# Editing a nanobody against the copper chaperone CopZ

Let's begin with a glutamate. It sat on a helix of CopZ, a bacterial copper chaperone, and our starting nanobody gathered side chains from both CDR1 and CDR2 around it. Every structure and binding effect you will meet here was computed rather than measured, and may be mistaken.

Here is the target: MTQEIIQVEGMSCEHCKNAVESALAKLNGVSSAEVNLAKNNVRVEYNDSKANIERMKEAIEDQGYDVK

And here is the starting nanobody: QVQLVESGGGVVQPGRSLRLSCAASGSLANLHGMGWYRQAPGKQRELVASIRIRSGRTNYADSVKGRFTISRDNSKNTMYLQMNSLKPEDTAVYYCYAVDKDYSAYYGPHLYYYWGQGTQVTVSS

Co-folded model of the target and the binder:
């Protein structure tokens, strides 16, 4: 399992947190996603044989948030 | 309101190239993404390529990877699709689209989609 932290702009609320976490949790190979609203990031754990960071960033952007 | 105008379609022989343009106008400050869909006769509309405005991240359908390139010129608010090594299977009406967003501090972004009227690409010998 690989851990990464993704910086995400525009997450200002619990609804934002839930939307991002849900979008990431639906991806094959992602085992957990935890948004930190105060730090504007999300910590992800994933199997790098099934998931990759670029697909996770795309999923966050599909929800309307900007990824650094 | 976002208005989109496509151009650059035409009839070309297999193996040739075309470059599509999509000019965006109107209220563009909150654009989130742009891209291209295509629809061949009797088929469902399919995503071809997309680009995110802020990050520049691109995405491509598997059928066009390595042959098509999406790009954008921020100074002209114009998006391009460079289509190389065209095949008869690429024959379709190509639609430009844009994603605009409206942001609420309580609920986050809400996405609005805008579409052009389409430009015909025909690949035939």
């Amino acid at each position: 399992m690989t851990q990464e932290i993704i910086q995400v702009e525009g997450m200002s609320c619990e609804h934002c947190k839930n939307a991002v976490e849900s979008a990431l949790a639906k991806l094959n190979g992602v085992s957990s996603a935890e948004v930190n609203l105060a730090k504007n990031n999300v910590r992800v754990e994933y199997n790098d044989s099934k998931a990759n960071i670029e697909r996770m960033k795309e999923a966050i952007e599909d929800q309307g948030y900007d990824v650094k | 309101q976002v208005q989109l105008v496509e151009s650059g379609g035409g009839v070309v022989q297999p193996g040739r190239s075309l470059r599509l343009s999509c000019a965006a106008s109107g209220s563009l400050a909150n654009l989130h993404g742009m891209g291209w869909y295509r629809q061949a006769p009797g088929k469902q509309r399919e995503l071809v390529a997309s680009i995110r405005i802020r990050s520049g991240r691109t995405n491509y359908a598997d059928s066009v990877k390595g042959r098509f390139t999406i790009s954008r010129d921020n100074s002209k608010n114009t998006m391009y699709l460079q289509m190389n090594s065209l095949k008869p299977e690429d024959t379709a009406v190509y639609y430009c689209y844009a994603v605009d967003k409206d942001y609420s501090a309580y609920y986050g972004p809400h996405l609005y989609y805008y579409w052009g009227q389409g430009t015909q690409v025909t690949v035939s010998s």

Numbering is sequential along each chain, not by an antibody scheme. That glutamate was the target's Glu61, with Glu54, Glu58 and Asp62 as acidic neighbours. Beyond them ran a target loop from Gly64 to Lys68, and the site also took in the stretch from Glu9 to Cys16.

A script chose the edits, all in the nanobody. Each mutant was made from the best design so far, which we'll call the template, and compared with it.

## His32→Trp

We start in CDR1 with His32→Trp, whose predicted effect was negative. The histidine had hydrogen-bonded to the backbone of the target's Glu61 and rested against Gly64. With tryptophan, the complex could not be modelled reliably. A double ring may be too bulky so close to the target's main chain. The template stayed.

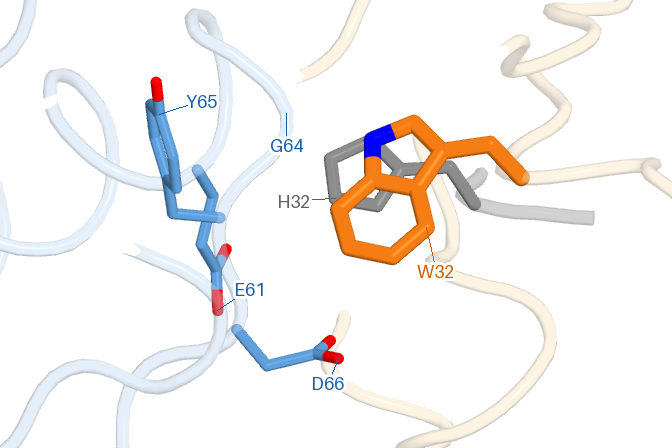
His32→Trp beside the target's Glu61, Gly64, Tyr65 and Asp66, with the old side chain gray, the new one orange and target residues blue. The close-ups each come from a single predicted structure, whose polar contacts are dashed; the text goes by what most predictions agree on, which may be fewer bonds.

## Arg54→Lys + Tyr103→Lys + Pro109→Ile

For Arg54→Lys + Tyr103→Lys + Pro109→Ile, the predicted effect was negative. In CDR2, Arg54 had formed salt bridges with the target's Glu9 and Asp66. In CDR3, Tyr103 had hydrogen-bonded to the target's Ser12 and Gly10 backbone, while Pro109 lay against Gly64 and Tyr65. The mutant had no dependable placement. Losing the rings could have cost both surface contact and loop rigidity, but no single edit could be blamed, and none was kept.

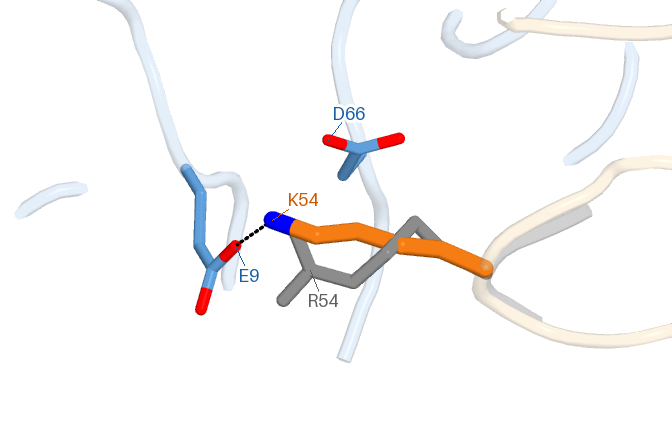
Arg54→Lys with the target's Glu9 and Asp66.

## Arg54→Tyr + Tyr103→Trp + Ala105→Pro

Arg54→Tyr + Tyr103→Trp + Ala105→Pro had a positive predicted effect. Tyr54 gave up the arginine's salt bridges and lay across the target's Glu9, Asp66, Val67 and Lys68. Trp103 traded the tyrosine's hydrogen bonds for contact with the target's Gly10 and Tyr65. Pro105, lacking a backbone NH, lost alanine's hydrogen bond to the target's Ser12 and only grazed Ser12 and Cys13.

Elsewhere, the binder's His32 gained a hydrogen bond to Asp66 and its Arg57 gained one to the Lys68 backbone, while its Asn59 let go of Glu58. Notice how many polar contacts were surrendered. Broad aromatic contact may have outweighed them, though the credit belonged to the set. All three edits entered the template.

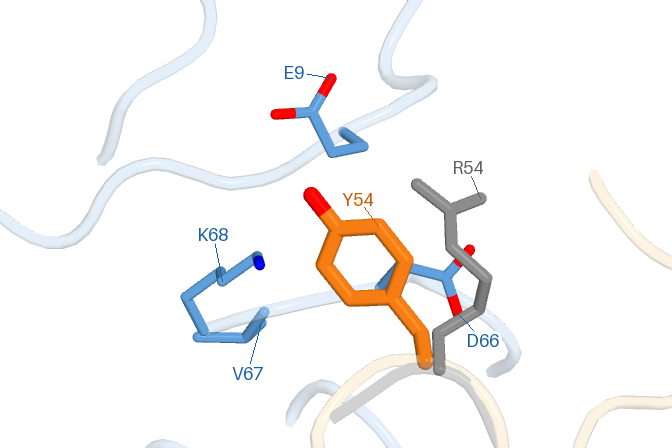
Arg54→Tyr with the target's Glu9, Asp66, Val67 and Lys68.

## His32→Tyr

With His32→Tyr, the predicted effect was strongly negative. By now the histidine touched the target's Glu61 and Gly64 and hydrogen-bonded to both Asp66 and the Glu61 backbone. The tyrosine mutant could not be positioned with any certainty. As with tryptophan, a larger ring probably could not reproduce the fit of a compact polar one. His32 remained.

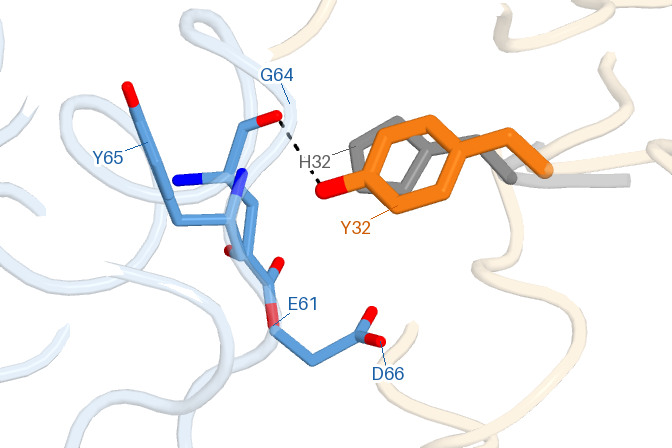
His32→Tyr with the target's Glu61, Gly64, Tyr65 and Asp66.

## Arg57→Lys

Arg57→Lys in CDR2 kept the charge, and its predicted effect was strongly negative. The arginine had formed salt bridges with the target's Glu54 and Glu61, lain along Glu58 and the like-charged Lys57, and hydrogen-bonded to the Lys68 backbone. Lysine merely brushed the glutamates. So charge alone seemed insufficient: arginine's longer reach and flat guanidinium group can serve several partners at once. Arg57 was retained.

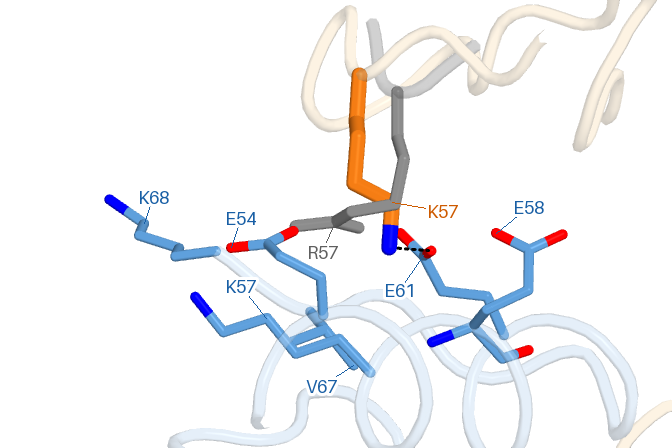
Arg57→Lys with the target's Glu54, Lys57, Glu58, Glu61, Val67 and Lys68.

## Arg52→Lys

The same exchange elsewhere in CDR2, Arg52→Lys, had a positive predicted effect. Lysine did what arginine had done, leaning on the target's Glu61 and forming a salt bridge with Asp62. The differences lay around it. The binder's Tyr54 gained a hydrogen bond to Glu9 and its Asn59 recovered Glu58, although His32 lost its Asp66 bond and some contact with Glu61. Perhaps the slimmer side chain let its neighbours settle. Lys52 joined the template.

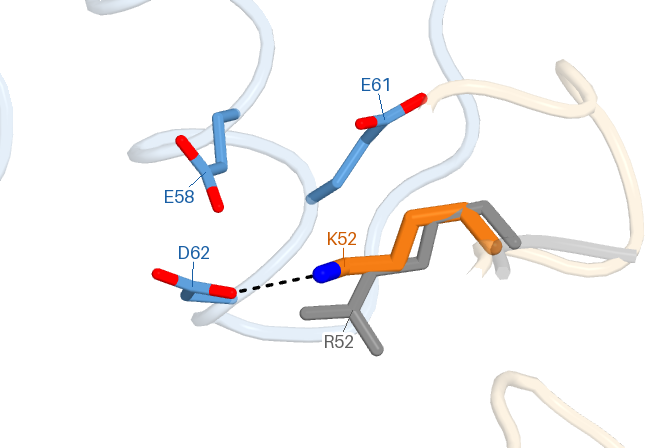
Arg52→Lys with the target's Glu58, Glu61 and Asp62.

## Lys101→Arg + Asp102→Thr + His110→Ala

In CDR3, the predicted effect of Lys101→Arg + Asp102→Thr + His110→Ala was positive. Arg101 preserved the lysine's salt bridge to the target's Asp66 and its hydrogen bond to the Gly64 backbone, and also lay against Gly64. Positions 102 and 110 had no lasting target contact before or after. Glycine leaves the main chain exposed, which may suit a flat guanidinium, but the other edits could have helped by shaping the loop. All three were carried forward.

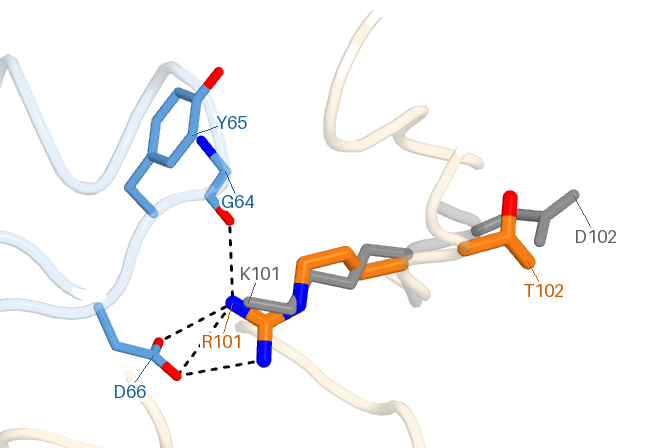
Lys101→Arg + Asp102→Thr with the target's Gly64, Tyr65 and Asp66.

## Lys52→Thr

Lys52→Thr produced a large negative predicted effect. The lysine had lain along the target's Glu61 and Asp62, pairing with the latter's charge. With threonine, no trustworthy complex emerged. Both arginine and lysine had made that salt bridge, and a short, neutral side chain could not, which was the likely problem. The template kept Lys52.

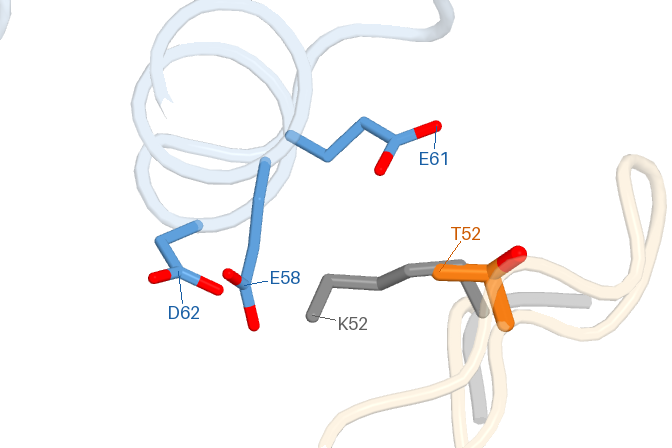
Lys52→Thr laid onto the template's pose, with the target's Glu58, Glu61 and Asp62.

## Thr58→Ile + Asp100→Met + Ser104→Asp

For Thr58→Ile + Asp100→Met + Ser104→Asp, the predicted effect was about neutral. None of these binder positions, the first in CDR2 and the others in CDR3, held a persistent contact with CopZ in either form. Sitting in a CDR did not make a residue part of the interface. The edits were not adopted.

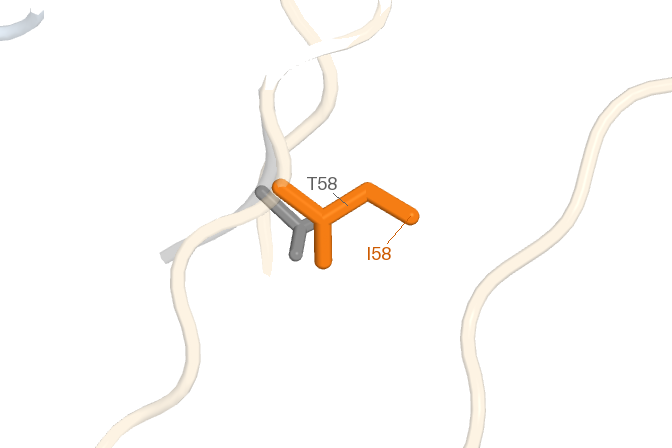
Thr58→Ile, with no target residue near enough to draw.

## Asp100→Met

Taken alone, Asp100→Met made essentially no predicted difference. Neither side chain engaged the target steadily, so swapping an acid for a hydrophobic residue apparently had little to act on. The template was unchanged.

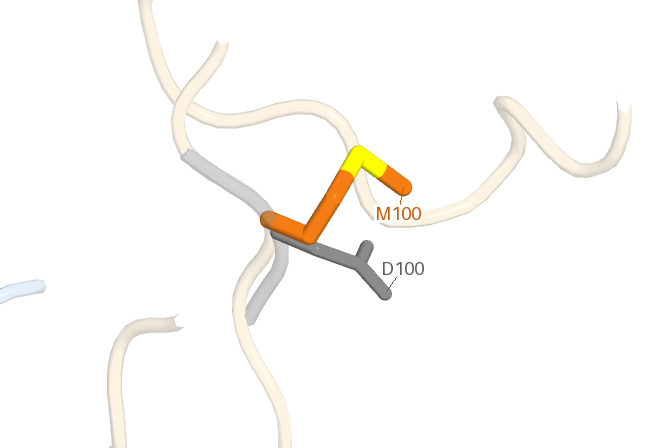
Asp100→Met, with no target residue within drawing range.

## Ser50→Pro + Tyr54→Phe + Leu111→Glu

The predicted effect of Ser50→Pro + Tyr54→Phe + Leu111→Glu was heavily negative. Ser50 had only skimmed the target's Glu58, Tyr54 had hydrogen-bonded to Glu9, and Leu111 in CDR3 had rested on Gly64. The mutant's placement was uncertain, and we have several suspects. Proline can disrupt a strand, phenylalanine lacks the bonding hydroxyl, and glutamate brought negative charge toward an acidic surface. The set was dropped.

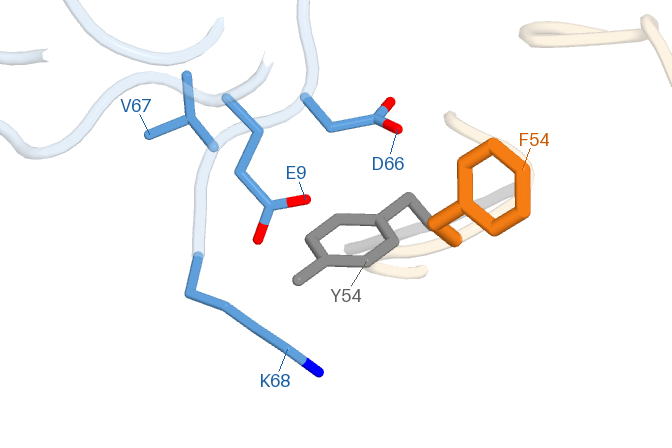
Tyr54→Phe laid onto the template's pose, with the target's Glu9, Asp66, Val67 and Lys68.

## Asn59→Gly + Tyr106→Arg + Leu111→Ile

Asn59→Gly + Tyr106→Arg + Leu111→Ile gave a strongly negative predicted effect. The binder's Asn59 had hydrogen-bonded to the target's Glu58, Tyr106 had lightly touched Cys13 and His15, and Leu111 had met Gly64. No reliable arrangement was found for the mutant. Glycine removed the bonding amide, but an earlier template had improved while losing that contact, so the new charge or isoleucine's different branching may also have mattered. Nothing was kept.

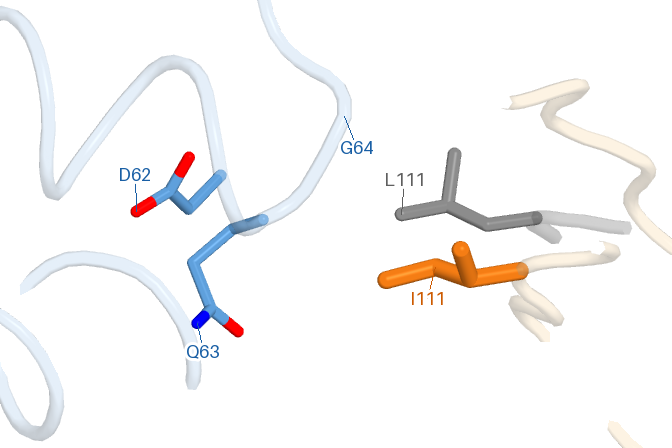
Leu111→Ile laid onto the template's pose, with the target's Asp62, Gln63 and Gly64.

## Arg57→His + Gly108→Thr + Leu111→Phe

Next came Arg57→His + Gly108→Thr + Leu111→Phe, with a large negative predicted effect. The modelled complex was too uncertain to read new contacts from. Histidine, short and mostly neutral, was unlikely to span the target's Glu54 and Glu61 where even lysine had fallen short. The other edits added bulk where Gly108 had grazed the target's Cys13, Cys16 and Tyr65, and where Leu111 had met Gly64. Their shares could not be separated, and the template stood.

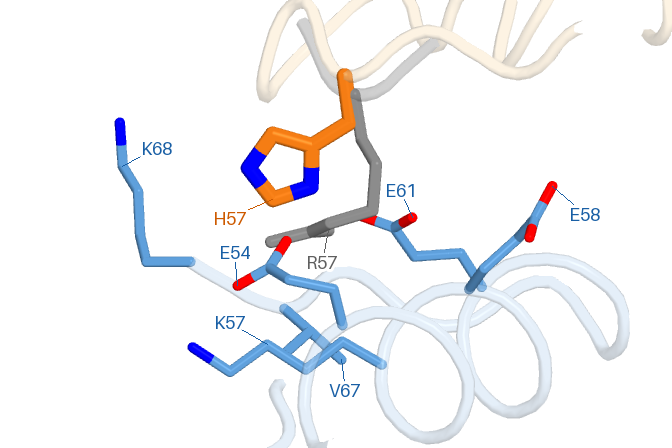
Arg57→His laid onto the template's pose, with the target's Glu54, Lys57, Glu58, Glu61, Val67 and Lys68.

## Ser55→Arg + Arg101→Lys + Gly108→Gln

With Ser55→Arg + Arg101→Lys + Gly108→Gln, the predicted effect was sharply negative. Ser55 had hydrogen-bonded to the target's Glu61, Arg101 had held Gly64 and Asp66, and Gly108 had sat near the cysteines. The mutant could not be placed convincingly. Since lysine had served at 101 in earlier templates, crowding at 55 or 108 seemed the likelier cause, though neither was tested alone. These edits were left behind.

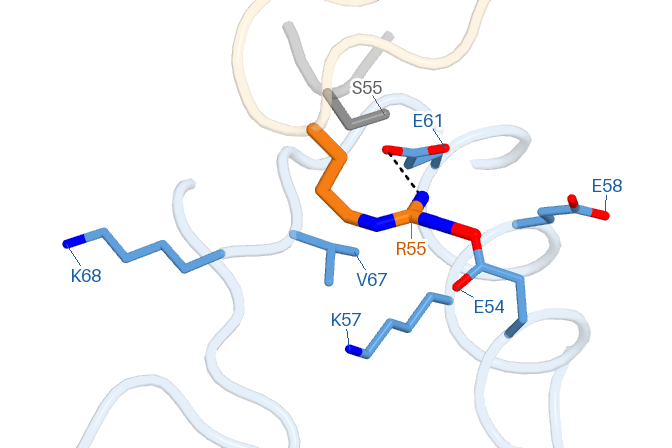
Ser55→Arg with the target's Glu54, Lys57, Glu58, Glu61, Val67 and Lys68.

## His32→Phe + Lys52→Arg + Tyr54→Ile

His32→Phe + Lys52→Arg + Tyr54→Ile was strongly negative in its predicted effect. Phe32 touched the target's Glu61, Gly64 and Tyr65 but could not make histidine's backbone hydrogen bond. Ile54 barely reached Asp66, abandoning the rest of tyrosine's patch. Arg52 formed salt bridges with both Glu61 and Asp62, while the binder's Ser55 lost its bond to Glu61. The added salt bridge apparently did not offset those losses, and the template stayed.

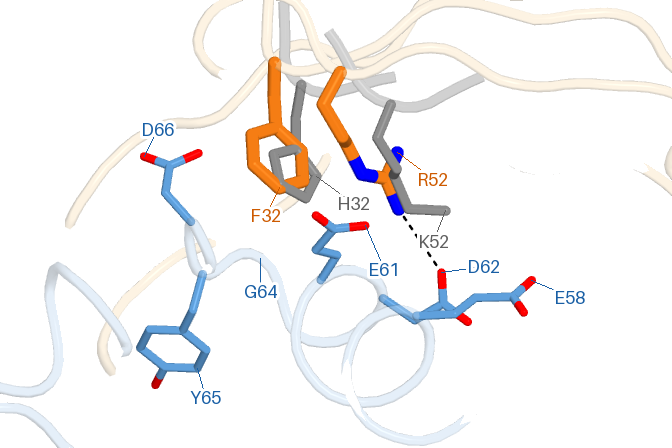
His32→Phe + Lys52→Arg with the target's Glu58, Glu61, Asp62, Gly64, Tyr65 and Asp66.

## Ser50→Tyr + Tyr54→Lys + Ser55→Gly

For Ser50→Tyr + Tyr54→Lys + Ser55→Gly, the predicted effect was negative by a wide margin. Lys54 formed a salt bridge with the target's Glu9 and touched Asp66, but left Val67 and Lys68. Neither Tyr50 nor Gly55 kept steady target contact, so the serine's bond to Glu61 vanished. The binder's Lys52 also lost Asp62, and its Arg57 lost the Lys68 backbone. Together the edits seemed to loosen CDR2 broadly, and they were not kept.

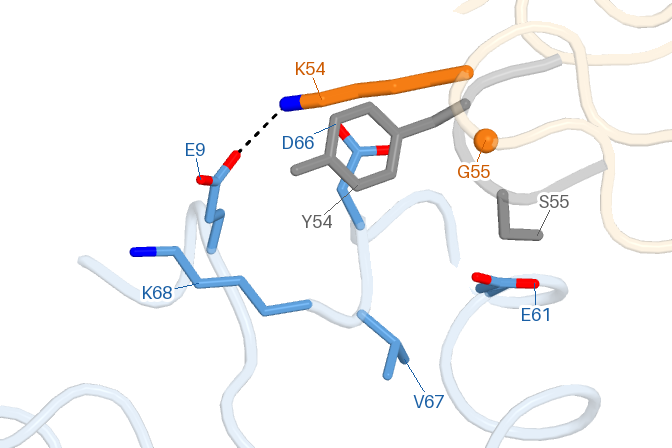
Tyr54→Lys + Ser55→Gly with the target's Glu9, Glu61, Asp66, Val67 and Lys68.

## The resulting design and what CopZ wants

The best design overall carried Arg52→Lys + Arg54→Tyr + Lys101→Arg + Asp102→Thr + Tyr103→Trp + Ala105→Pro + His110→Ala. Its predicted binding was far better than the start's, and its interface was modelled with confidence.

Here is its sequence: QVQLVESGGGVVQPGRSLRLSCAASGSLANLHGMGWYRQAPGKQRELVASIKIYSGRTNYADSVKGRFTISRDNSKNTMYLQMNSLKPEDTAVYYCYAVDRTWSPYYGPALYYYWGQGTQVTVSS

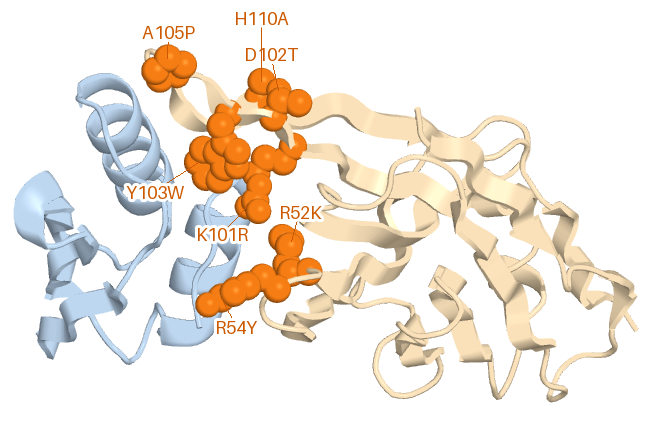
The whole final complex, with the target pale blue, the binder pale orange and side chains that differ from the start as orange spheres.

So what should you take away? Against the target's acidic helix, the predictions favored specific basic side chains: the binder's Arg57 spanning Glu54 and Glu61, and its Lys52 pairing with Asp62. They also favored the compact, polar His32 at the Glu61 backbone. Those three preferences rested on single edits. The binder's Ser55 and Asn59 added hydrogen bonds to Glu61 and Glu58.

Against the target's loops, the predictions favored broad, flat side chains, though these were only tested in combination. The binder's Tyr54 covered Glu9 and Asp66 through Lys68, its Trp103 met Gly10 and Tyr65, and its Arg101 held Gly64 and Asp66. The binder's Pro109 and Leu111 completed the cover over Gly64, and its Tyr107 rested on His15.

The predictions argued against larger rings at binder position 32, a short neutral residue at 52, and lysine at 57. More tentatively, they discouraged replacing Tyr54, Ser55, Gly108 or Leu111. Above all, matching this target's negative charge was not enough: the favored side chains also had the reach and shape for their particular spot.